# Reading a nanobody interface with a DUF4177 protein

The target is a DUF4177 domain-containing protein from Actinomycetota.

Target sequence: MQRYTYKVVEVREKLLGGKMSGDKLEKLLNDHAEDGWQLKAITSAEVKGRVGPGGVDGLLVTFERPVQ

Starting nanobody, numbered sequentially along the chain: QVQLVESGGGLVQAGGSLRLSCAVSGRTFSVDVSGWFRQAPGKEREFVAGIYWDSGSTYVADSAKGRFTISRDNAKNSVYLQMDSLKPEDTALYYCAATDYKESHISPSPRLWLYWGQGTQVTVSS

Here is the predicted structure of the unmutated complex.
Amino acid sequence: MQRYTYKVVEVREKLLGGKMSGDKLEKLLNDHAEDGWQLKAITSAEVKGRVGPGGVDGLLVTFERPVQ
Amino acid sequence: QVQLVESGGGLVQAGGSLRLSCAVSGRTFSVDVSGWFRQAPGKEREFVAGIYWDSGSTYVADSAKGRFTISRDNAKNSVYLQMDSLKPEDTALYYCAATDYKESHISPSPRLWLYWGQGTQVTVSS
Repeated sequence: MQRYTYKVVEVREKLLGGKMSGDKLEKLLNDHAEDGWQLKAITSAEVKGRVGPGGVDGLLVTFERPVQ
Repeated sequence: QVQLVESGGGLVQAGGSLRLSCAVSGRTFSVDVSGWFRQAPGKEREFVAGIYWDSGSTYVADSAKGRFTISRDNAKNSVYLQMDSLKPEDTALYYCAATDYKESHISPSPRLWLYWGQGTQVTVSS
């Protein structure tokens, strides 16, 4: 069976609003695809912020790529 | 707006050491990962080392393991590359780079890094 390796990207809420947020997500997906990473899942989640307590709303973007 | 400014490059003899600095300015809350790349003439830009701002966890390319150390100072918004046991093949233009999203492992692909400095030249003579 083909095995896969996975990469998860945490995207904070500040990158998610409006048309500009959609453009950034599209760029993220396409840039990873150029490196052979295929989108597997996008999940809404509370992700860790860099400043302050707790996390912020955002996305976990999971990519997969064949091993070898 | 994020800006990256490298310093500390120069001419050094083989076996010597240099410490590169990268000042990260602007809206730094958007920067999750910083790192160093290098490019020798006629070659592709190559990953050297990366660091997560939150945890301080690092990843160093095989060509630099044991010789180069990446670190960061949250208070000074700066990233450093300590380069020891330098070799002539380390001669390159060294770039600081950053991204505003956090990957589960640091990518060696330049395509996945959003912000770049102008570079600082490191020249290692034999």

Every structure and binding effect here is predicted by computation, not measured in a lab.

## CDR3 and CDR1, the main contact loops

What happens with Y101M+L112Q in the nanobody's CDR3?

Prediction: The pair is expected to hurt. In the starting design, Y101 rests against the target's V9, L28 and H32, and L112 against its helical residues D31 and H32. The candidate has no reliable modelled placement, perhaps because it gives up both a ring and a nonpolar side chain. The starting design remains the parent sequence, the one on which new swaps are made.

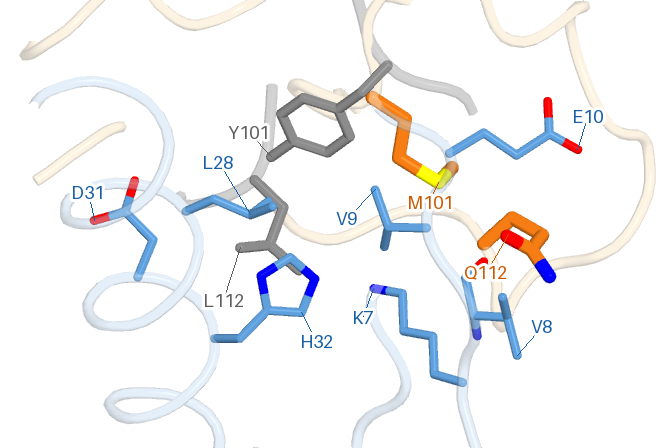
Y101M+L112Q near target V9, L28, D31 and H32, with old side chains gray, new ones orange and target residues blue. The close-ups each come from a single predicted structure, whose polar contacts are dashed; the description keeps to bonds found in a majority of the models.

How about S30Y+Y101F, one swap in CDR1 and one in CDR3?

Prediction: The calculation favors this candidate. S30 only grazes the target's R12 and R50, whereas Y30 hydrogen-bonds to R12 through its backbone and lies against target K14 and L15. F101 keeps the tyrosine's three packing partners, so the hydroxyl looks dispensable. The added CDR1 surface is a plausible benefit, though neither swap is tested alone. Both enter the parent sequence.

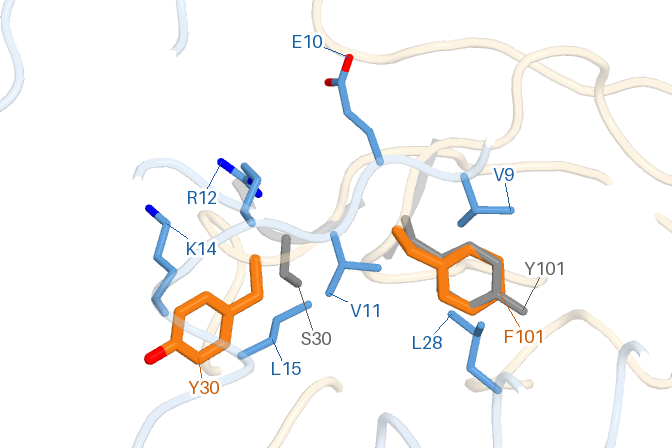
S30Y+Y101F among target V9, R12, K14, L15 and L28.

What does T28W+F29D do in CDR1?

Prediction: The predicted effect is positive. In the parent sequence, T28 has no lasting contact, while W28 leans on the target's R50 and bonds to it through the backbone. D29 keeps F29's backbone hydrogen bond to target R12 and replaces packing against K14 with a salt bridge. Elsewhere, binder D54 meets target K48, and framework N77 hydrogen-bonds to R50. A broad ring and an acid both plausibly suit this basic patch, and both carry forward.

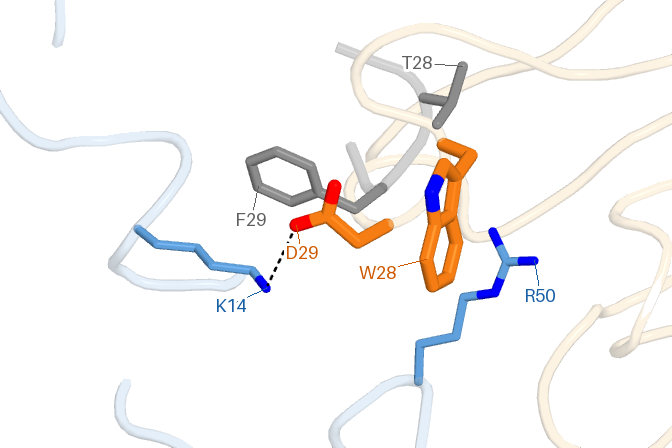
T28W+F29D beside target K14 and R50.

## CDR3 along the target's helix and strand

How does L112F fare on its own?

Prediction: It is strongly disfavored by the calculation. Like leucine, phenylalanine touches the target's D31 and H32, and it also reaches D35. However, binder S109 loses its hydrogen bond to D35, F101 leaves target H32, and D54 leaves target K48. The ring seems too bulky to fit without disturbing other contacts, and leucine stays.

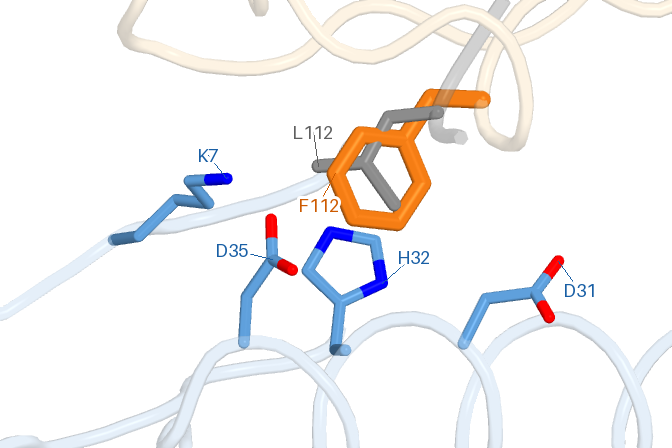
L112F beside target D31, H32 and D35.

And S104G+L112I?

Prediction: This candidate is much less likely to bind, by the model. S104 normally packs against the target's V8 and holds its backbone with two hydrogen bonds, one from the main chain and one from the hydroxyl. Glycine removes that hydroxyl and adds flexibility, while isoleucine reshapes the contact with target D31 and H32. Either could explain why no convincing complex emerges.

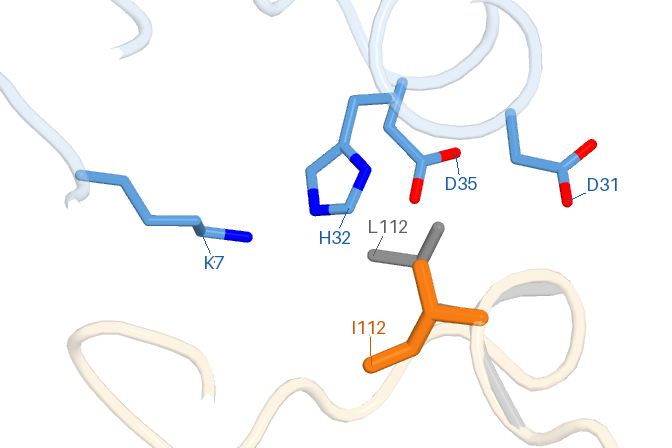
L112I overlaid on the parent sequence's pose, near target D31, H32 and D35.

What is the effect of E103P?

Prediction: The swap is expected to help. E103 lies against the target's K7 and V9 and forms a salt bridge with K7, whereas proline merely brushes that strand. Binder H105 gains contact with target W37, and W28 with target V51, although D54 loses target K48. Proline may hold CDR3 in a useful shape, a benefit that could outweigh the salt bridge. P103 joins the parent sequence.

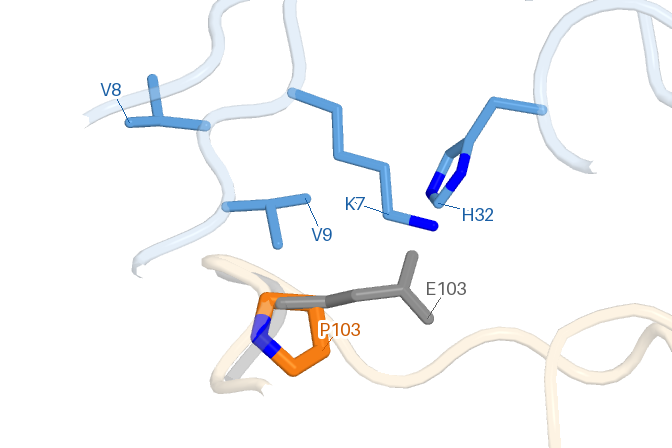
E103P beside target K7, V8, V9 and H32.

Where does W53F+R111L lead?

Prediction: It underperforms badly in silico, with no dependable bound arrangement. In the parent sequence, W53 of CDR2 rests on the target's R50, while R111 lies along target D31 and E34 and forms a salt bridge with D35. Leucine offers those acids no polar partner, but the smaller CDR2 ring may also contribute.

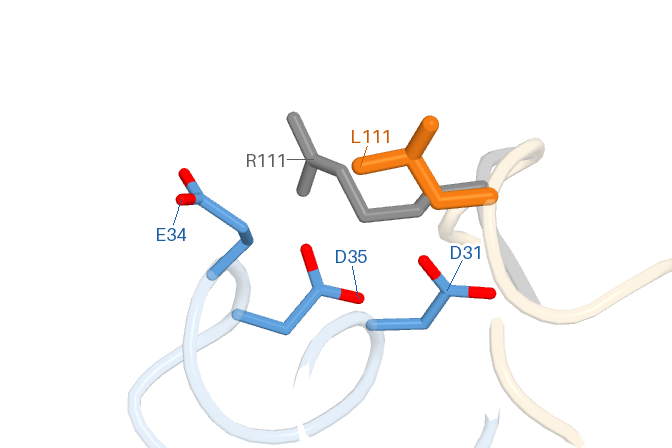
R111L overlaid on the parent sequence's pose, near target D31, E34 and D35.

What about F101I+R111P?

Prediction: The predicted effect is strongly negative. Isoleucine replaces the ring that covers the target's V9, L28 and H32, and proline removes the charge that pairs with target D35. Proline could also distort the loop. The model cannot place this candidate with confidence, so these reasons are inferred from the old contacts.

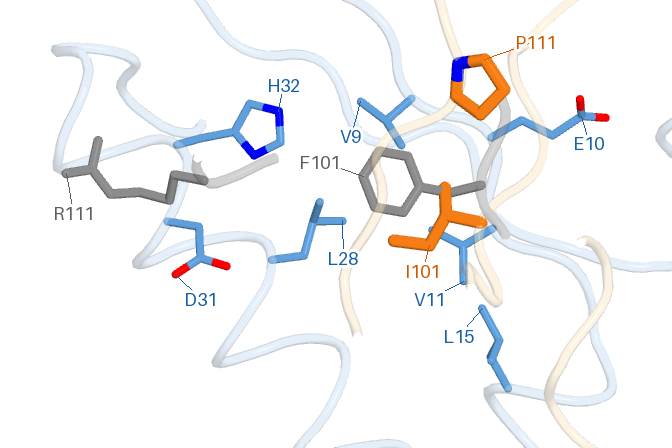
F101I+R111P with target V9, L28, D31 and H32.

## The strand edge and neighboring basic residues

What comes of S104W+H105D?

Prediction: The calculation disfavors the pair. W104 keeps the backbone pairing with the target's V8 and adds packing and a hydrogen bond to E10, but lacks serine's hydroxyl bond. D105 exchanges histidine's packing against target K7 and W37 for a backbone hydrogen bond to K7. Binder R111 gains packing against target D35, while W28 loses target V51. The new contacts apparently do not repay those lost.

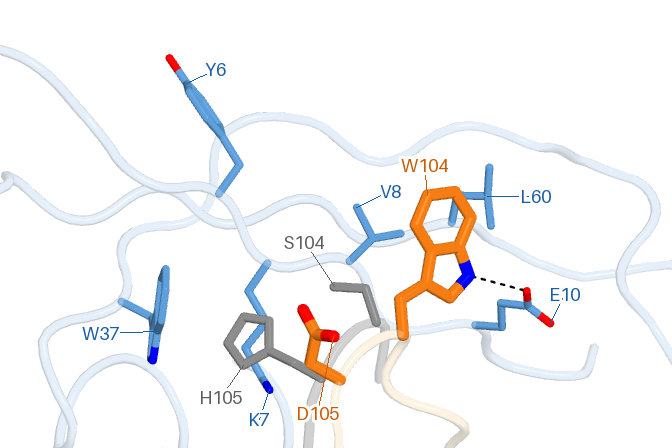
S104W+H105D near target K7, V8, E10 and W37.

How does Y30G+S107A compare with the parent sequence?

Prediction: It is less likely to bind, by the model. G30 retains the backbone hydrogen bond to the target's R12 but has no ring to lay against K14. S107 only skims target K7 and D35, and A107 only skims K7. That makes the missing tyrosine the likelier cause, though the pair cannot prove it.

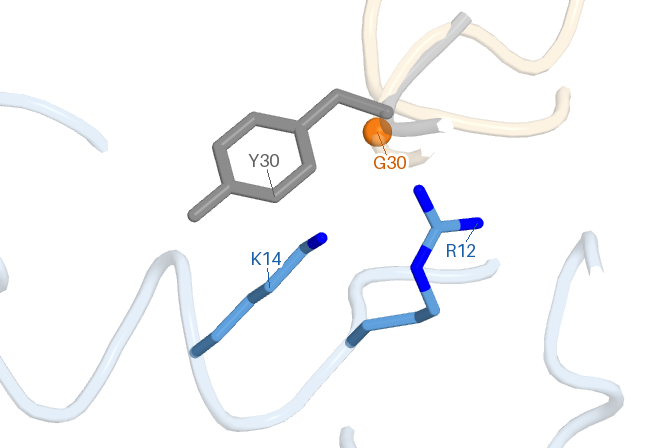
Y30G beside target R12 and K14.

What does P103K do?

Prediction: It is expected to hurt substantially. P103 hardly touches the target's K7, V8 and V9, yet with lysine the model finds no trustworthy complex. The swap releases proline's backbone constraint and may put a positive charge near target K7. Repulsion there would fit with the earlier glutamate being tolerated.

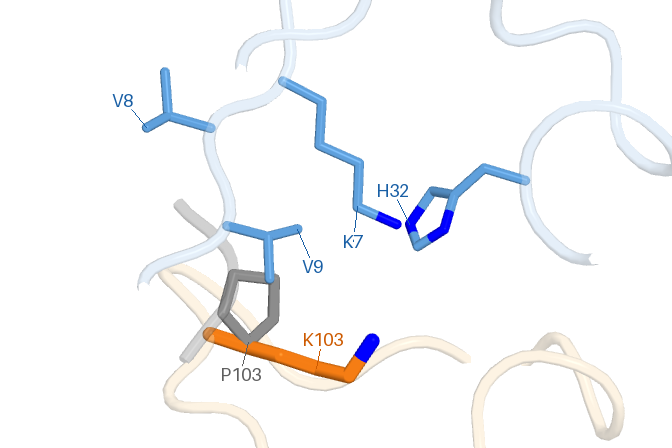
P103K near target K7, V8, V9 and H32.

How does the model respond to K102E+S104E?

Prediction: The candidate is heavily disfavored. K102 and S104 pair backbone to backbone with the target's E10 and V8, respectively, and pack against them. With two glutamates, no clear binding geometry appears. Repulsion from target E10 is a reasonable explanation, as is the loss of serine's hydroxyl.

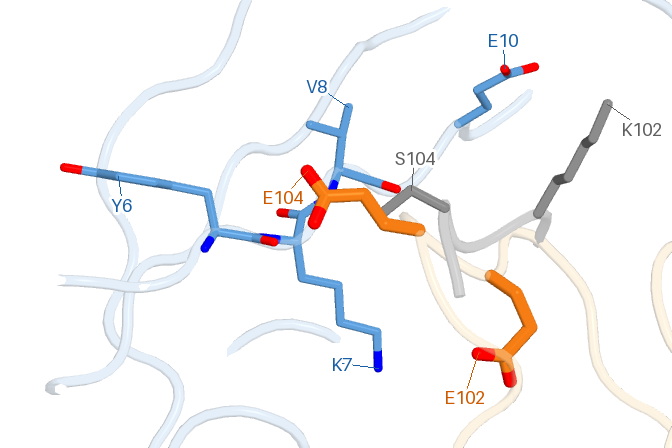
K102E+S104E overlaid on the parent sequence's pose, beside target Y6, K7, V8 and E10.

What if the swaps are Y30S+H105D?

Prediction: This combination underperforms in silico. S30 preserves the backbone bond to the target's R12 but loses tyrosine's contact with K14. D105 scarcely reaches target K7, where histidine sits against both K7 and W37. Each swap removes packing, so either may be responsible.

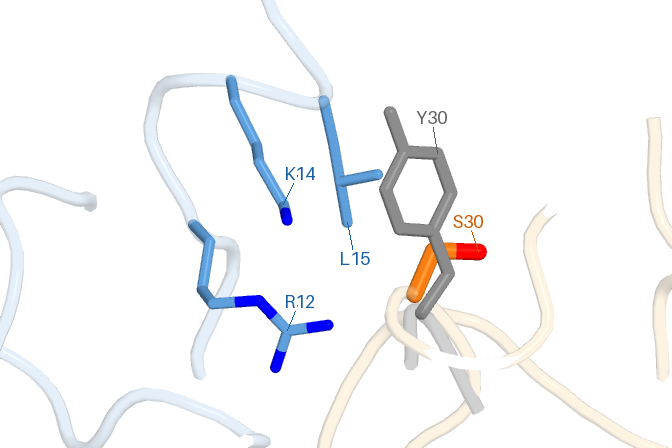
Y30S near target R12, K14 and L15.

And K102R+S104L?

Prediction: The predicted effect is sharply negative. Both backbone bonds to the target's E10 and V8 survive, and L104 touches both residues, though without serine's hydroxyl bond. R102 loses lysine's packing against E10 and brings its charge close to target K48. Binder H105 also separates from target K7 and W37, and W28 from target V51. Backbone pairing alone seems insufficient when the side chains fit poorly.

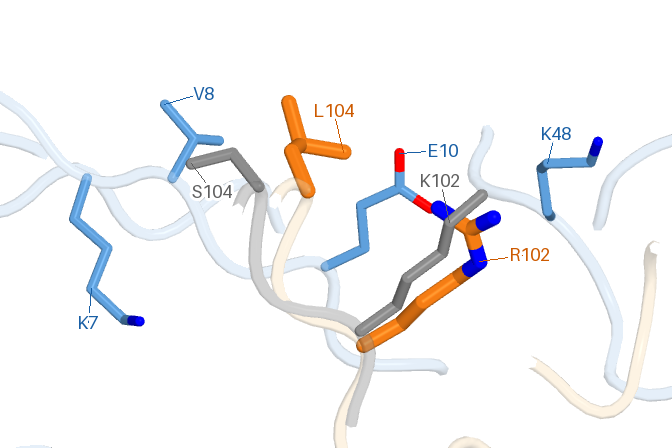
K102R+S104L with target K7, V8, E10 and K48.

## The target's arginines, strand and acidic helix

What happens in CDR1 with D29Y+D32E?

Prediction: Binding is far less likely, by the model. In the current parent sequence, D29 only brushes the target's R12, K14, R50 and V51, while D32 forms a salt bridge with R12. The swaps remove one negative charge near this basic patch and extend the other. No reliable complex results, and the old contacts do not explain the size of the drop.

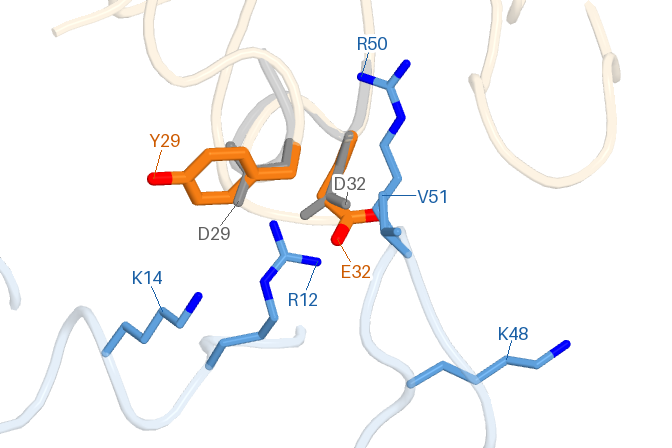
D29Y+D32E overlaid on the parent sequence's pose, near target R12, K14, R50 and V51.

How does D32L+R111H fare?

Prediction: It outperforms the parent sequence in silico. L32 trades the salt bridge with the target's R12 for packing against R12 and R50, whose long side chains offer surface as well as charge. H111 still lies along target D31 and E34, replacing the D35 salt bridge with hydrogen bonds to D35 and the backbone of D31. Binder Y30 loses contact with target K14. Better fit may compensate for the two lost charge pairs, but the credit cannot be divided. Both swaps carry forward.

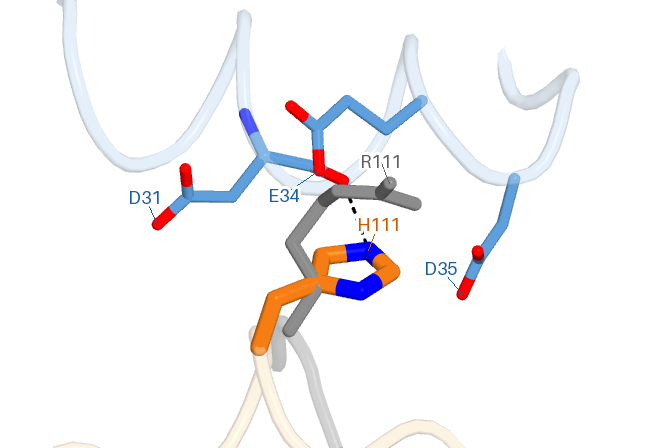
R111H beside target D31, E34 and D35.

What does V31E+S104L bring?

Prediction: The pair is expected to hurt considerably. Binder V31 hydrogen-bonds through its backbone to the target's R50, and S104 holds target V8. The candidate cannot be placed with any certainty. An acid near R50 might look attractive, but the existing bond uses no side chain, and leucine again removes the hydroxyl at 104. Either swap could be at fault.

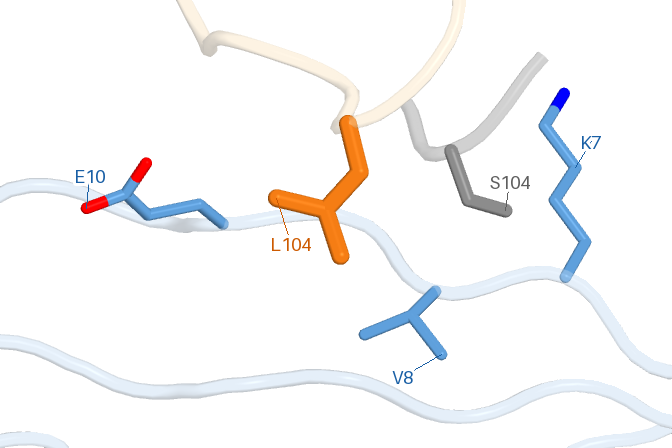
S104L near target K7, V8 and E10.

What about L112A alone?

Prediction: The calculation strongly disfavors it. Leucine rests against the target's D31 and H32, while alanine keeps no persistent contact. Together with L112F, this suggests a site sensitive to size, where alanine falls short and phenylalanine crowds its neighbors.

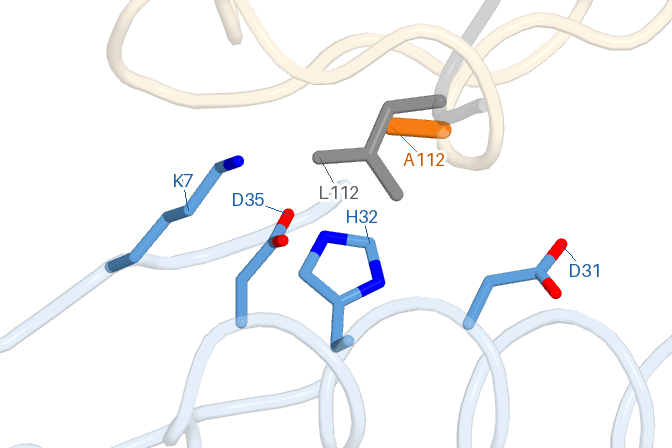
L112A beside target D31, H32 and D35.

## What this target wants from a binder

The best design overall carries T28W+F29D+S30Y+D32L+Y101F+E103P+R111H. It far outperforms the starting nanobody in silico, and its interface is modelled with confidence.

Final sequence: QVQLVESGGGLVQAGGSLRLSCAVSGRWDYVLVSGWFRQAPGKEREFVAGIYWDSGSTYVADSAKGRFTISRDNAKNSVYLQMDSLKPEDTALYYCAATDFKPSHISPSPHLWLYWGQGTQVTVSS

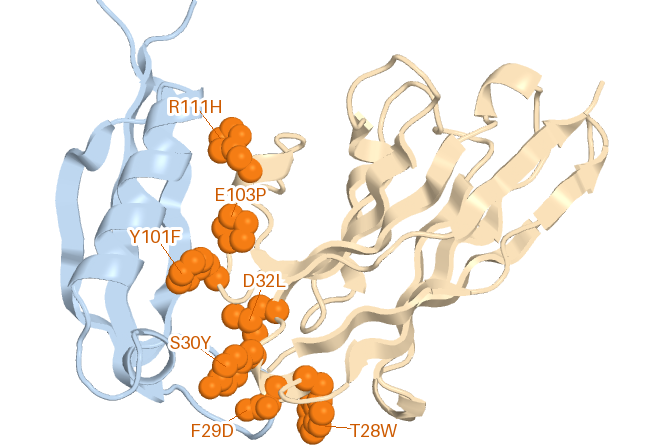
The whole final complex, with the target pale blue, the binder pale orange and side chains that differ from the start shown as orange spheres.

Along the target's strand, the predictions favor a CDR3 whose K102 and S104 pair with the backbone of target E10 and V8. Proline is preferred between them, and E103P is the only gain traced to a single swap. Binder H105 adds a ring against target K7 and W37. Every candidate that replaces S104 underperforms, which suggests keeping its small hydroxyl side chain, although each also carries a second swap.

Against the target's helix, the model favors an aromatic ring at binder position 101, touching target V9 and L28, and leucine at 112. At 111 it favors a hydrogen-bond donor such as histidine, which joins binder S109 in engaging target D35. The unchanged binder D100 packs against target L15 and forms a salt bridge with K24.

Around the target's R12 and R50, the favored CDR1 combines backbone hydrogen bonds from positions 28 to 31 with packing from W28 and L32. It also carries an acid at 29 and a tyrosine at 30 that reaches target L15, while binder W53 and N77 help hold R50.

The predictions argue most directly against lysine at binder position 103 and a much larger or smaller residue at 112. Paired swaps also caution against acids at 102, 104 or 105, losing the rings at 30 or 101, and nonpolar residues at 111. Salt bridges appear more negotiable, since the favored design gives up three from the start while keeping its backbone pairing and close packing.